The target was a bacterial four helix bundle protein.

Target sequence: MEPDTVNFRFLNFKVYKDAKKFYHEIVRITANFPRQYWELGDQMRRSALSVILNLAEGSAKKSDRDFNRYIKNSLGSINECAAGIDVAFGEKLVNEEVFKNLMIKASEIANQLGGFSKSLR

Starting antibody Fv, numbered sequentially along each chain: VH: QVQLVQSGAEVKKPGASVKVSCKASGYTFTDHTMHWVRQAPGQGLEWIGYINPEVDLIYYNQKFKNRVTMTRDTSTSTAYMELSRLRSEDTAVYYCARSNTPDGPYPVGLDIWGQGTTLTVSS VL: DIQMTQSPSSLSASVGDRVTITCKASQSLSYRDLNLLNWYQQKPGKAPKLLIYAASKLQSGVPSRFSGSGSGTDFTLTISPVQAEDFATYYCQQSDSDPWTFGAGTKLELK

Modelled complex:
């Protein structure tokens, strides 16, 4: 990191760090999905990444109201990803242990985003 | 070095079963799907199916679905294929092969192959 | 099931020649920018060896005299110039749909 040009404050958010770890796990578990589920895997990765990118973009906004709109978009994206995980479990693309662990992590991210949104009002 | 080492040749009678092992080394076993392919004498290649060892996801060619069982043991990095109710036309060399995922999440081709296991089914 | 039709079934060539082998799929093998067609070389008594994956990408350790081209349903393997060690059987294989299927093979023989 260059010491004197830009400070990307989102790098220090706990929810940002957790969302990156969650994204990594989504990438890992969607790897090698059978061909008929490639579109599902694509959407799961896209929604998990959107949690991260909306948070980062929102952090650059000048007003708390503008930032909060992006936090709400991140909330929408984590819900979308949770739905994808549930579909994958129903299609037997992930086992019960993986499903439960990922759903817990998604819930923890959603709770942090909800708290973040509340703090911006 | 990445390699797949298969169990030795088998001779079986019609109606019996065979279980072939494929031990992986030199890479993370659970990162790649493991495929089984056979080749009858003087013939081409026939795909049997695969297992995703990370999540225990298994796909069989419909031709074999009632006769083939694929399993794995992640603690020994070993894949297994069992073929039951053997017929003389099951006589073939059986290969294990791992998939590659060179530029993304998708298995594309079979980049590392075992040495093959010869199965002879005769009366 | 996707049928893979290779031609020719066999051909003769001399060291130094340019050889082309074709493979036709019964339906498109495209997913976005990816063409899910692979080429293998097999010598007698040996396992197949991956040469080309995703239609045109050269597998690590394979000489650059091997090249692949094509998209959709029509694919070509080119060997130029042919070397003594290239006399073998070549298979195309699709990975777009279960079951994965192979062409019947093309035997390249010394003229």
């Amino acid at each position: 990191m260059e010491p004197d040009t830009v400070n990307f404050r989102f790098l220090n958010f706990k929810v940002y760090k957790d969302a990156k770890k969650f994204y990594h796990e989504i990438v890992r578990i969607t790897a090698n999905f059978p061909r008929q589920y490639w579109e599902l895997g694509d959407q799961m990765r896209r929604s998990a990444l959107s949690v991260i990118l909306n948070l980062a973009e929102g952090s650059a906004k000048k007003s708390d109201r503008d930032f909060n709109r992006y936090i709400k978009n991140s909330l929408g994206s984590i819900n979308e990803c949770a739905a994808g995980i549930d579909v994958a479990f129903g299609e037997k693309l992930v086992n019960e242990e993986v499903f439960k662990n990922l759903m817990i992590k998604a819930s923890e991210i959603a709770n942090q985003l909800g708290g973040f949104s509340k703090s911006l009002r | 070095q990445v390699q797949l080492v298969q169990s030795g040749a088998e001779v079986k009678k019609p109606g019996a079963s065979v279980k072939v092992s494929c031990k992986a080394s030199g890479y993370t076993f659970t990162d790649h799907t493991m495929h089984w392919v056979r080749q009858a004498p003087g013939q081409g290649l026939e795909w049997i199916g695969y297992i995703n060892p990370e999540v225990d996801l298994i796909y069989y060619n419909q031709k074999f679905k009632n006769r083939v069982t694929m399993t794995r043991d992640t603690s020994t990095s070993t894949a297994y294929m069992e073929l039951s109710r053997l017929r003389s036309e099951d006589t073939a060399v059986y290969y294990c092969a791992r998939s590659n995922t060179p530029d993304g999440p998708y298995p594309v081709g079979l980049d590392i192959w075992g040495q093959g296991t010869t199965l002879t089914v005769s009366s | 099931d996707i049928q893979m039709t290779q031609s020719p079934s066999s051909l003769s060539a001399s060291v130094g020649d340019r050889v082309t082998i074709t493979c036709k799929a019964s339906q498109s093998l495209s997913y976005r920018d990816l063409n899910l067609l692979n080429w293998y070389q097999q010598k007698p008594g040996k396992a197949p060896k991956l040469l080309i994956y995703a239609a045109s990408k050269l597998q690590s350790g394979v000489p650059s005299r091997f090249s692949g081209s094509g998209s959709g349903t029509d694919f070509t393997l080119t060997i130029s110039p042919v070397q003594a060690e290239d006399f073998a059987t070549y298979y195309c294989q699709q990975s777009d749909s279960d079951p994965w299927t192979f062409g019947a093979g093309t035997k390249l023989e010394l003229k």

All structures and outcomes described here are model predictions, not experimental results.

## Mutant 1: light R32G

Light R32G pushed predicted binding downward. In the starting design, this CDR-L1 arginine lay against target D42 and formed a salt bridge with it, although it also sat near the like charge of target R46. Glycine gave no reliable model of the complex, but the salt bridge was presumably worth more than relief from that repulsion. The starting design remained the current lead.

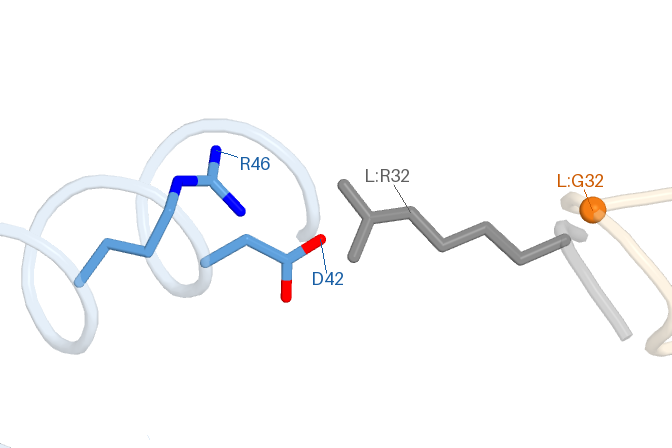
Light R32G near target D42 and R46, with the old side chain in gray, the new one in orange and target residues in blue. The close-ups each come from a single predicted structure, whose polar contacts are dashed; the text counts only contacts that most of the models share.

## Mutant 2: heavy T33Q + heavy Y106W

Predicted affinity after heavy T33Q + heavy Y106W stood below that of the current lead. Heavy T33 in CDR-H1 had rested on target N32, while heavy Y106 in CDR-H3 had packed against target W38 and hydrogen-bonded to target D42 and R45. The mutant could not be placed with confidence. Either larger side chain may have fitted poorly, and tryptophan also lacks the tyrosine hydroxyl.

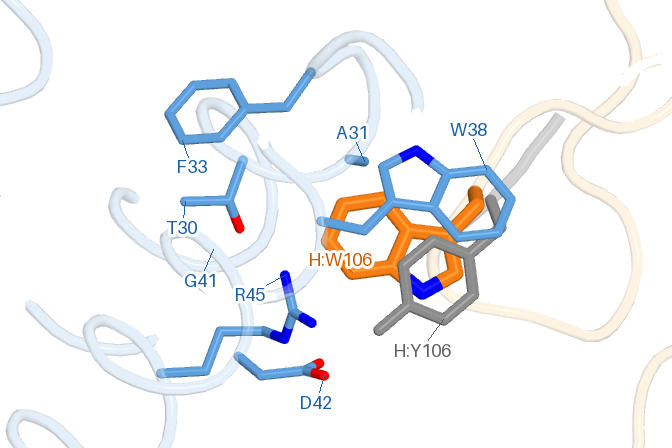
Heavy Y106W among target residues including W38, D42 and R45.

## Mutant 3: heavy Y106F + light D96K

Relative to the current lead, heavy Y106F + light D96K was predicted to bind far worse. Phenylalanine removed the hydroxyl suited to bonding with target D42 and R45. In CDR-L3, lysine put a positive charge where light D96 had formed a salt bridge with target R35. Both changes were plausibly harmful, but no dependable pose emerged and their effects were not separated.

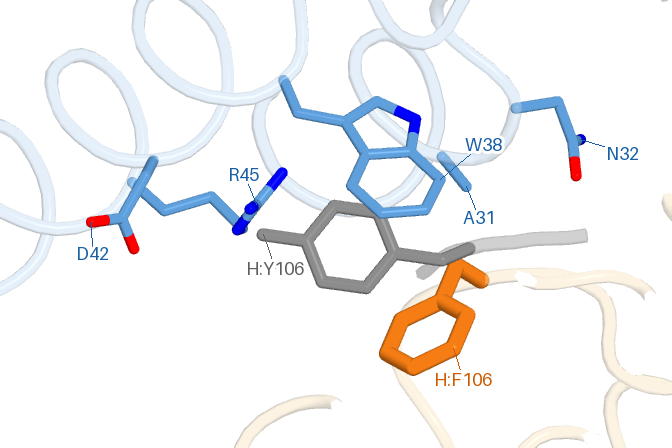
Heavy Y106F with target A31, N32, W38, D42 and R45.

## Mutant 4: heavy N52Y + heavy V55I

Heavy N52Y + heavy V55I, both in CDR-H2, left predicted binding essentially unchanged. Tyrosine settled against target A31 and N32, which asparagine had only grazed, while isoleucine stayed at the fringe of target I29 and L93. Heavy L57 gained contact with target L93, but heavy D31 lost its backbone hydrogen bond to target N32, and light R32 its packing with target D42. Gains and losses may have cancelled, and neither mutation was kept.

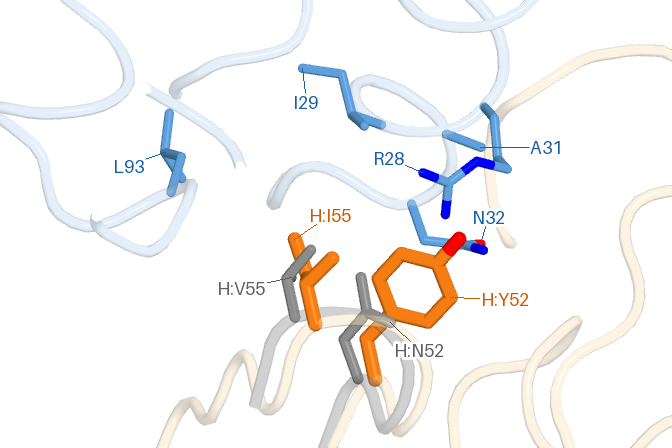
Heavy N52Y + heavy V55I beside target R28, I29, A31, N32 and L93.

## Mutant 5: heavy D31Y + heavy I58T

Computed affinity after heavy D31Y + heavy I58T stood above that of the current lead. The new CDR-H1 tyrosine kept the backbone hydrogen bond to target N32 and added packing against target R28, whose flat charged group suits an aromatic ring. Heavy position 58 in CDR-H2 had no consistent target contact before or after. Elsewhere, heavy V55 reached target V94, while heavy P105 lost its backbone bond to target N32 and light R32 its packing with target D42. Neither mutation could be credited alone, and both were carried forward.

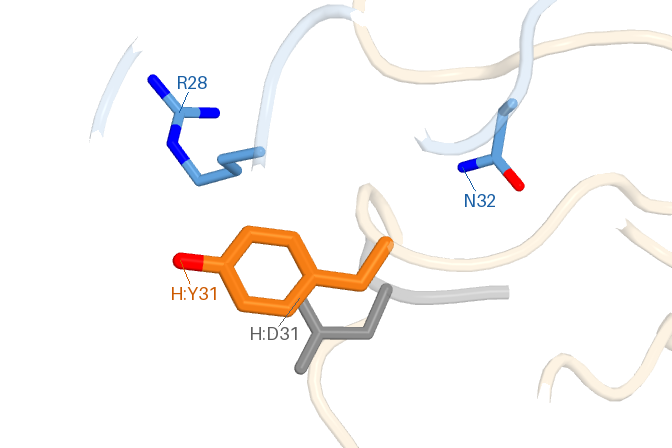
Heavy D31Y beside target R28 and N32.

## Mutant 6: heavy H32D + heavy P102G

Relative to the current lead, heavy H32D + heavy P102G was expected to bind about the same. Histidine and aspartate in CDR-H1 each only brushed target N32, and neither proline nor glycine in CDR-H3 engaged the target steadily. These side chains appeared peripheral, and the mutations were dropped.

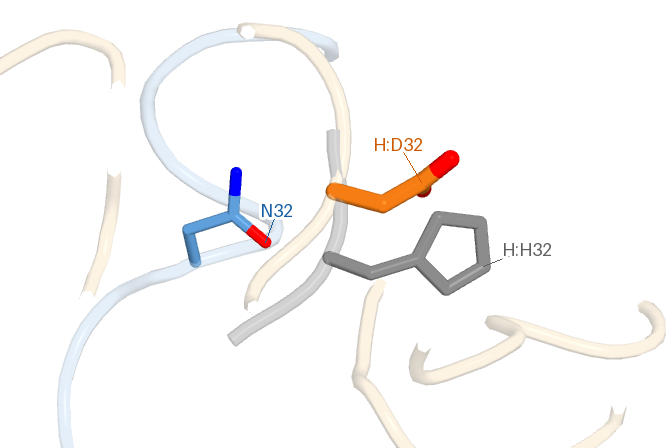
Heavy H32D near target N32.

## Mutant 7: heavy Y31N

Heavy Y31N made little difference to modelled binding. Asparagine gave up the packing against target R28 but preserved the backbone hydrogen bond to target N32. The ring therefore seemed dispensable, and the gain in mutant 5 may have come from removing the aspartate or from heavy I58T. The current lead kept its tyrosine.

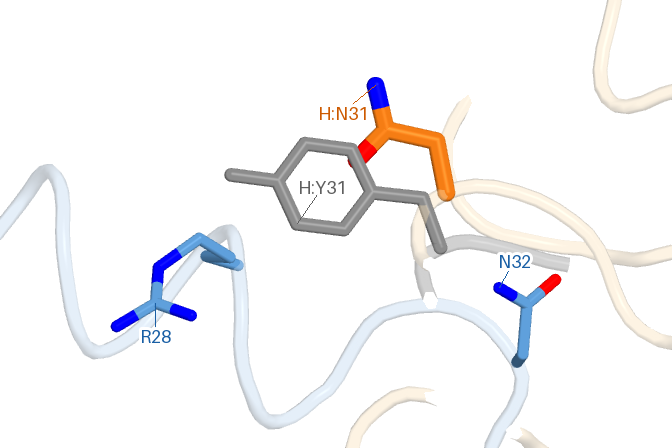
Heavy Y31N beside target R28 and N32.

## Mutant 8: heavy Y106F

Predicted affinity after heavy Y106F alone fell far below that of the current lead. Tyrosine had combined ring contact with target W38 and hydrogen bonds to target D42 and R45, whereas phenylalanine yielded no trustworthy pose. Since only the hydroxyl was removed, this charged patch appeared to need a polar partner. Tyrosine was retained.

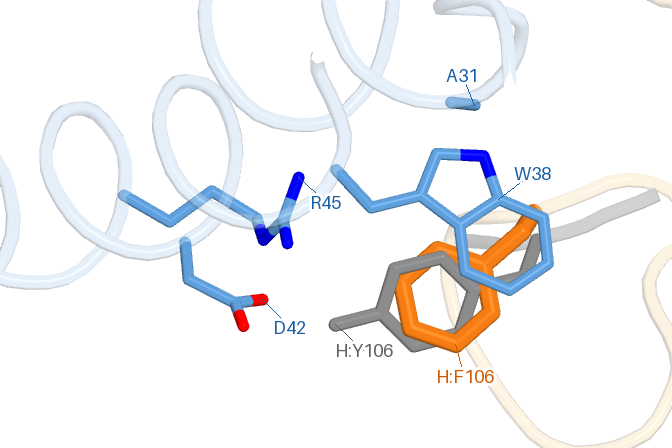
Heavy Y106F with target A31, W38, D42 and R45.

## Mutant 9: heavy L57F

Relative to the current lead, heavy L57F was predicted to bind worse. The CDR-H2 leucine had rested on target P34. Phenylalanine kept that contact and extended to target K92 and L93, and heavy V55 gained packing with target I29. These added contacts did not explain the decline, and the mutant was set aside.

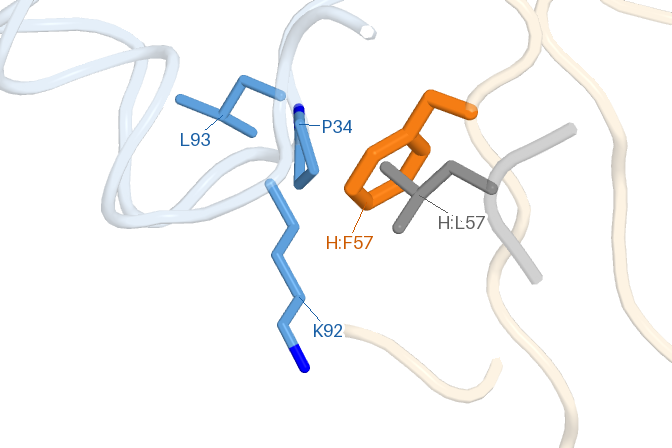
Heavy L57F near target P34, K92 and L93.

## Mutant 10: heavy Y50F + heavy Y106F

Heavy Y50F + heavy Y106F lowered computed binding. Heavy position 50 in CDR-H2 only skimmed target P34 with either ring. Heavy F106 still lay against target W38, but the hydrogen bonds to target D42 and R45 were gone, as was the bond from light Y31 to target D42. This again suggested that ring packing alone was insufficient, though the contacts did not show why the penalty was milder than in mutant 8. Neither mutation was kept.

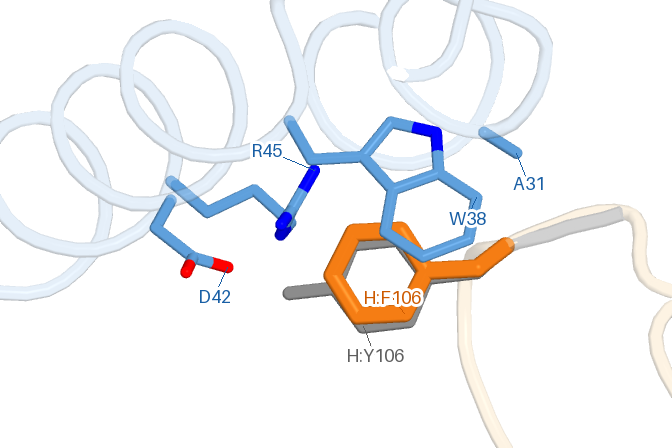
Heavy Y106F alongside target A31, W38, D42 and R45.

## Mutant 11: heavy P105I + light Y31R

Modelled affinity after heavy P105I + light Y31R stood far below that of the current lead. Heavy P105 in CDR-H3 had contacted target R45, and light Y31 in CDR-L1 had packed against target R35 and W38 while hydrogen-bonding to target D42. The mutant's placement was uncertain. Losing proline may have loosened the loop, and arginine may have been repelled by target R35. Both were discarded.

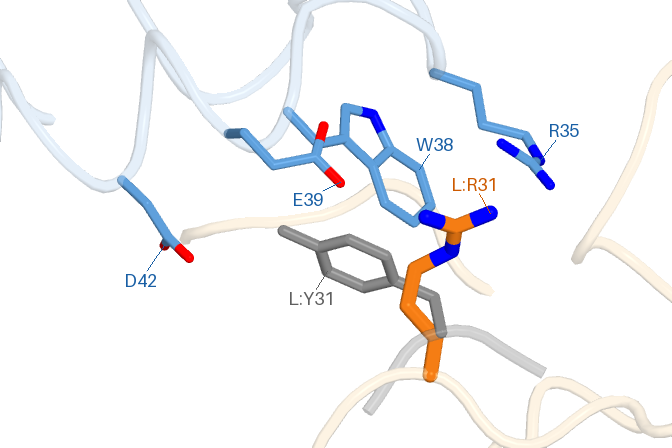
Light Y31R with target R35, W38, E39 and D42.

## Mutant 12: heavy T33I + heavy L57F

Relative to the current lead, heavy T33I + heavy L57F was predicted to bind better. Like the residues they replaced, isoleucine lay against target N32 and phenylalanine against target P34. Light D96 gained a backbone hydrogen bond to target R35, and heavy Y106 lost its bond to target R45. Because heavy L57F alone had been unfavorable in the same background, heavy T33I appeared to make the difference, alone or in concert with it, perhaps through fuller nonpolar packing. Both were carried forward.

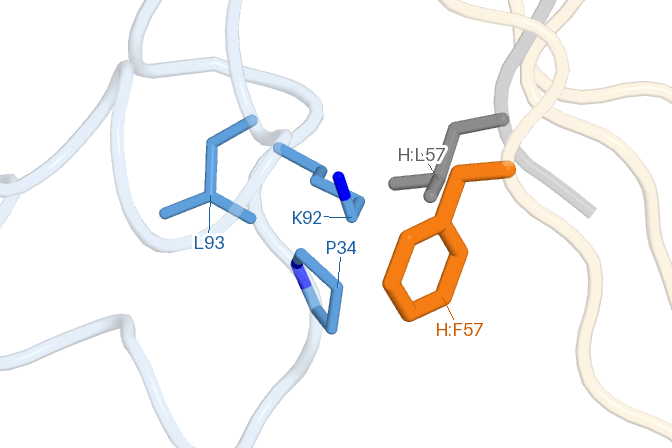
Heavy L57F alongside target P34, K92 and L93.

## Mutant 13: light L34Y

Light L34Y pushed predicted binding upward. Neither residue at this CDR-L1 position made lasting contact with the target, although heavy T101 in CDR-H3 now packed against target A31. Direct contacts did not explain the gain, which may have reflected a shift in the neighboring loops. This mutant became the current lead.

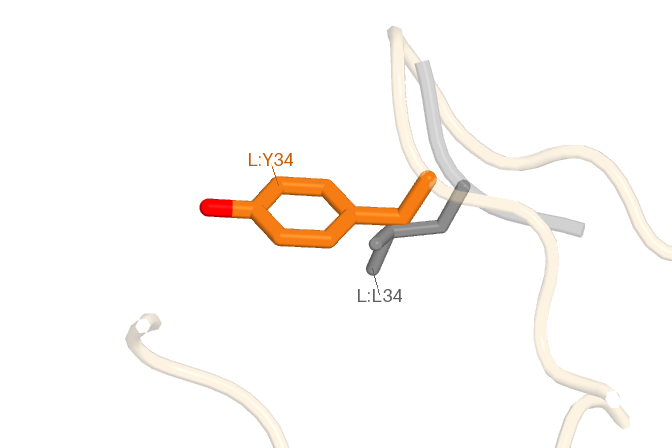
Light L34Y, with no target residue close enough to be drawn.

## Mutant 14: heavy E54Q + heavy T101E

Expected affinity after heavy E54Q + heavy T101E was far below that of the current lead. Heavy E54 in CDR-H2 had formed a salt bridge with target R28 and a backbone hydrogen bond to target N95; neutral glutamine merely grazed target I29, N95 and V98. Glutamate at heavy position 101 lost the contact with the small, nonpolar target A31. Either loss could have outweighed the new hydrogen bonds from heavy Y106 to target R45 and to the backbone of target W38 and D42. The pair was not adopted.

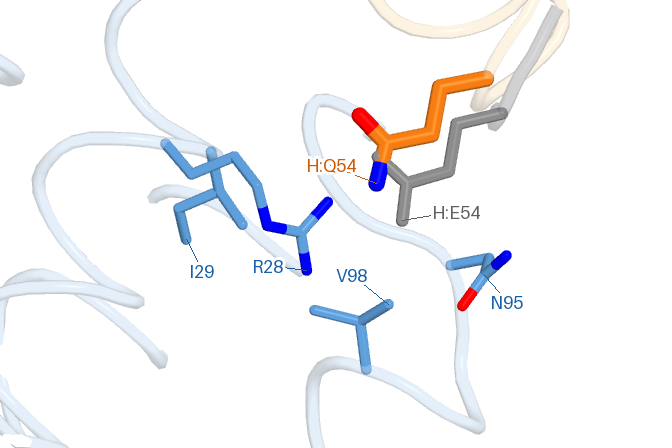
Heavy E54Q near target R28, I29, N95 and V98.

## Mutant 15: heavy T101Y + light L36Y

Relative to the current lead, heavy T101Y + light L36Y was predicted to bind far worse. Heavy Y101 still contacted target A31, and light Y36 in CDR-L1 still contacted target W38. Heavy Y106 gained hydrogen bonds to target R45 and the target W38 backbone, and light Y31 gained packing with target D42. However, heavy E54 and V55 both lost their hold on target N95. The bulkier rings may have tilted CDR-H2 away from that loop, and neither was kept.

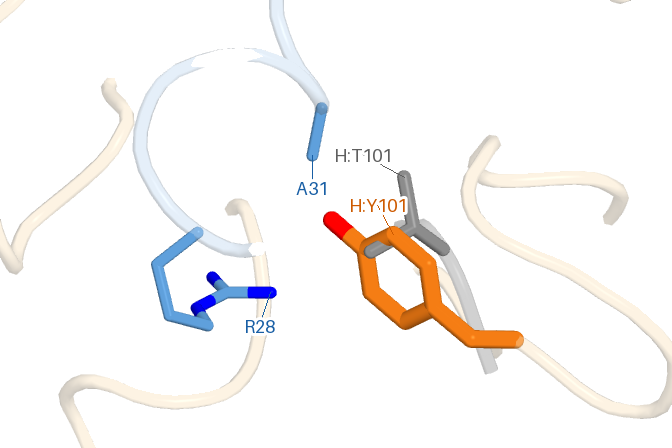
Heavy T101Y near target R28 and A31.

## Final design and target preferences

The best design was mutant 13, which was predicted to bind far better than the start, with a confidently modelled interface. It carried heavy D31Y + heavy T33I + heavy L57F + heavy I58T + light L34Y.

Final sequence: VH: QVQLVQSGAEVKKPGASVKVSCKASGYTFTYHIMHWVRQAPGQGLEWIGYINPEVDFTYYNQKFKNRVTMTRDTSTSTAYMELSRLRSEDTAVYYCARSNTPDGPYPVGLDIWGQGTTLTVSS VL: DIQMTQSPSSLSASVGDRVTITCKASQSLSYRDYNLLNWYQQKPGKAPKLLIYAASKLQSGVPSRFSGSGSGTDFTLTISPVQAEDFATYYCQQSDSDPWTFGAGTKLELK

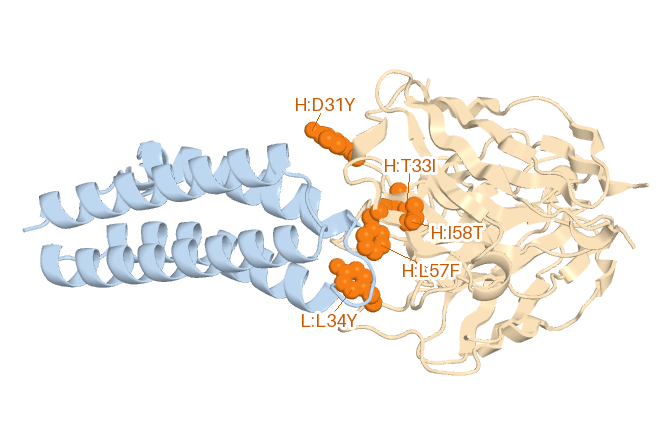
The final complex, with the target in pale blue, the binder in pale orange and side chains that differ from the start as orange spheres.

The predictions most clearly favored tyrosine, hydroxyl included, at heavy position 106 against target W38 and D42, and arginine at light position 32 to pair with target D42. Evidence from paired mutations also supported tyrosine at light position 31, proline at heavy position 105, and acidic residues at heavy position 54 and light position 96, facing target R28 and R35 respectively.

Around this core, the models favored heavy I33 on target N32 together with heavy F57 on target P34, as well as light Y34 outside the direct interface. Heavy position 31 bonded through its backbone and accepted tyrosine or asparagine. The predictions argued against removing the polar partners of target D42, against mutants that neutralized or reversed the acidic residues, and against enlarging heavy T101 and light L36 together. Added contacts alone were not a dependable sign of stronger predicted binding.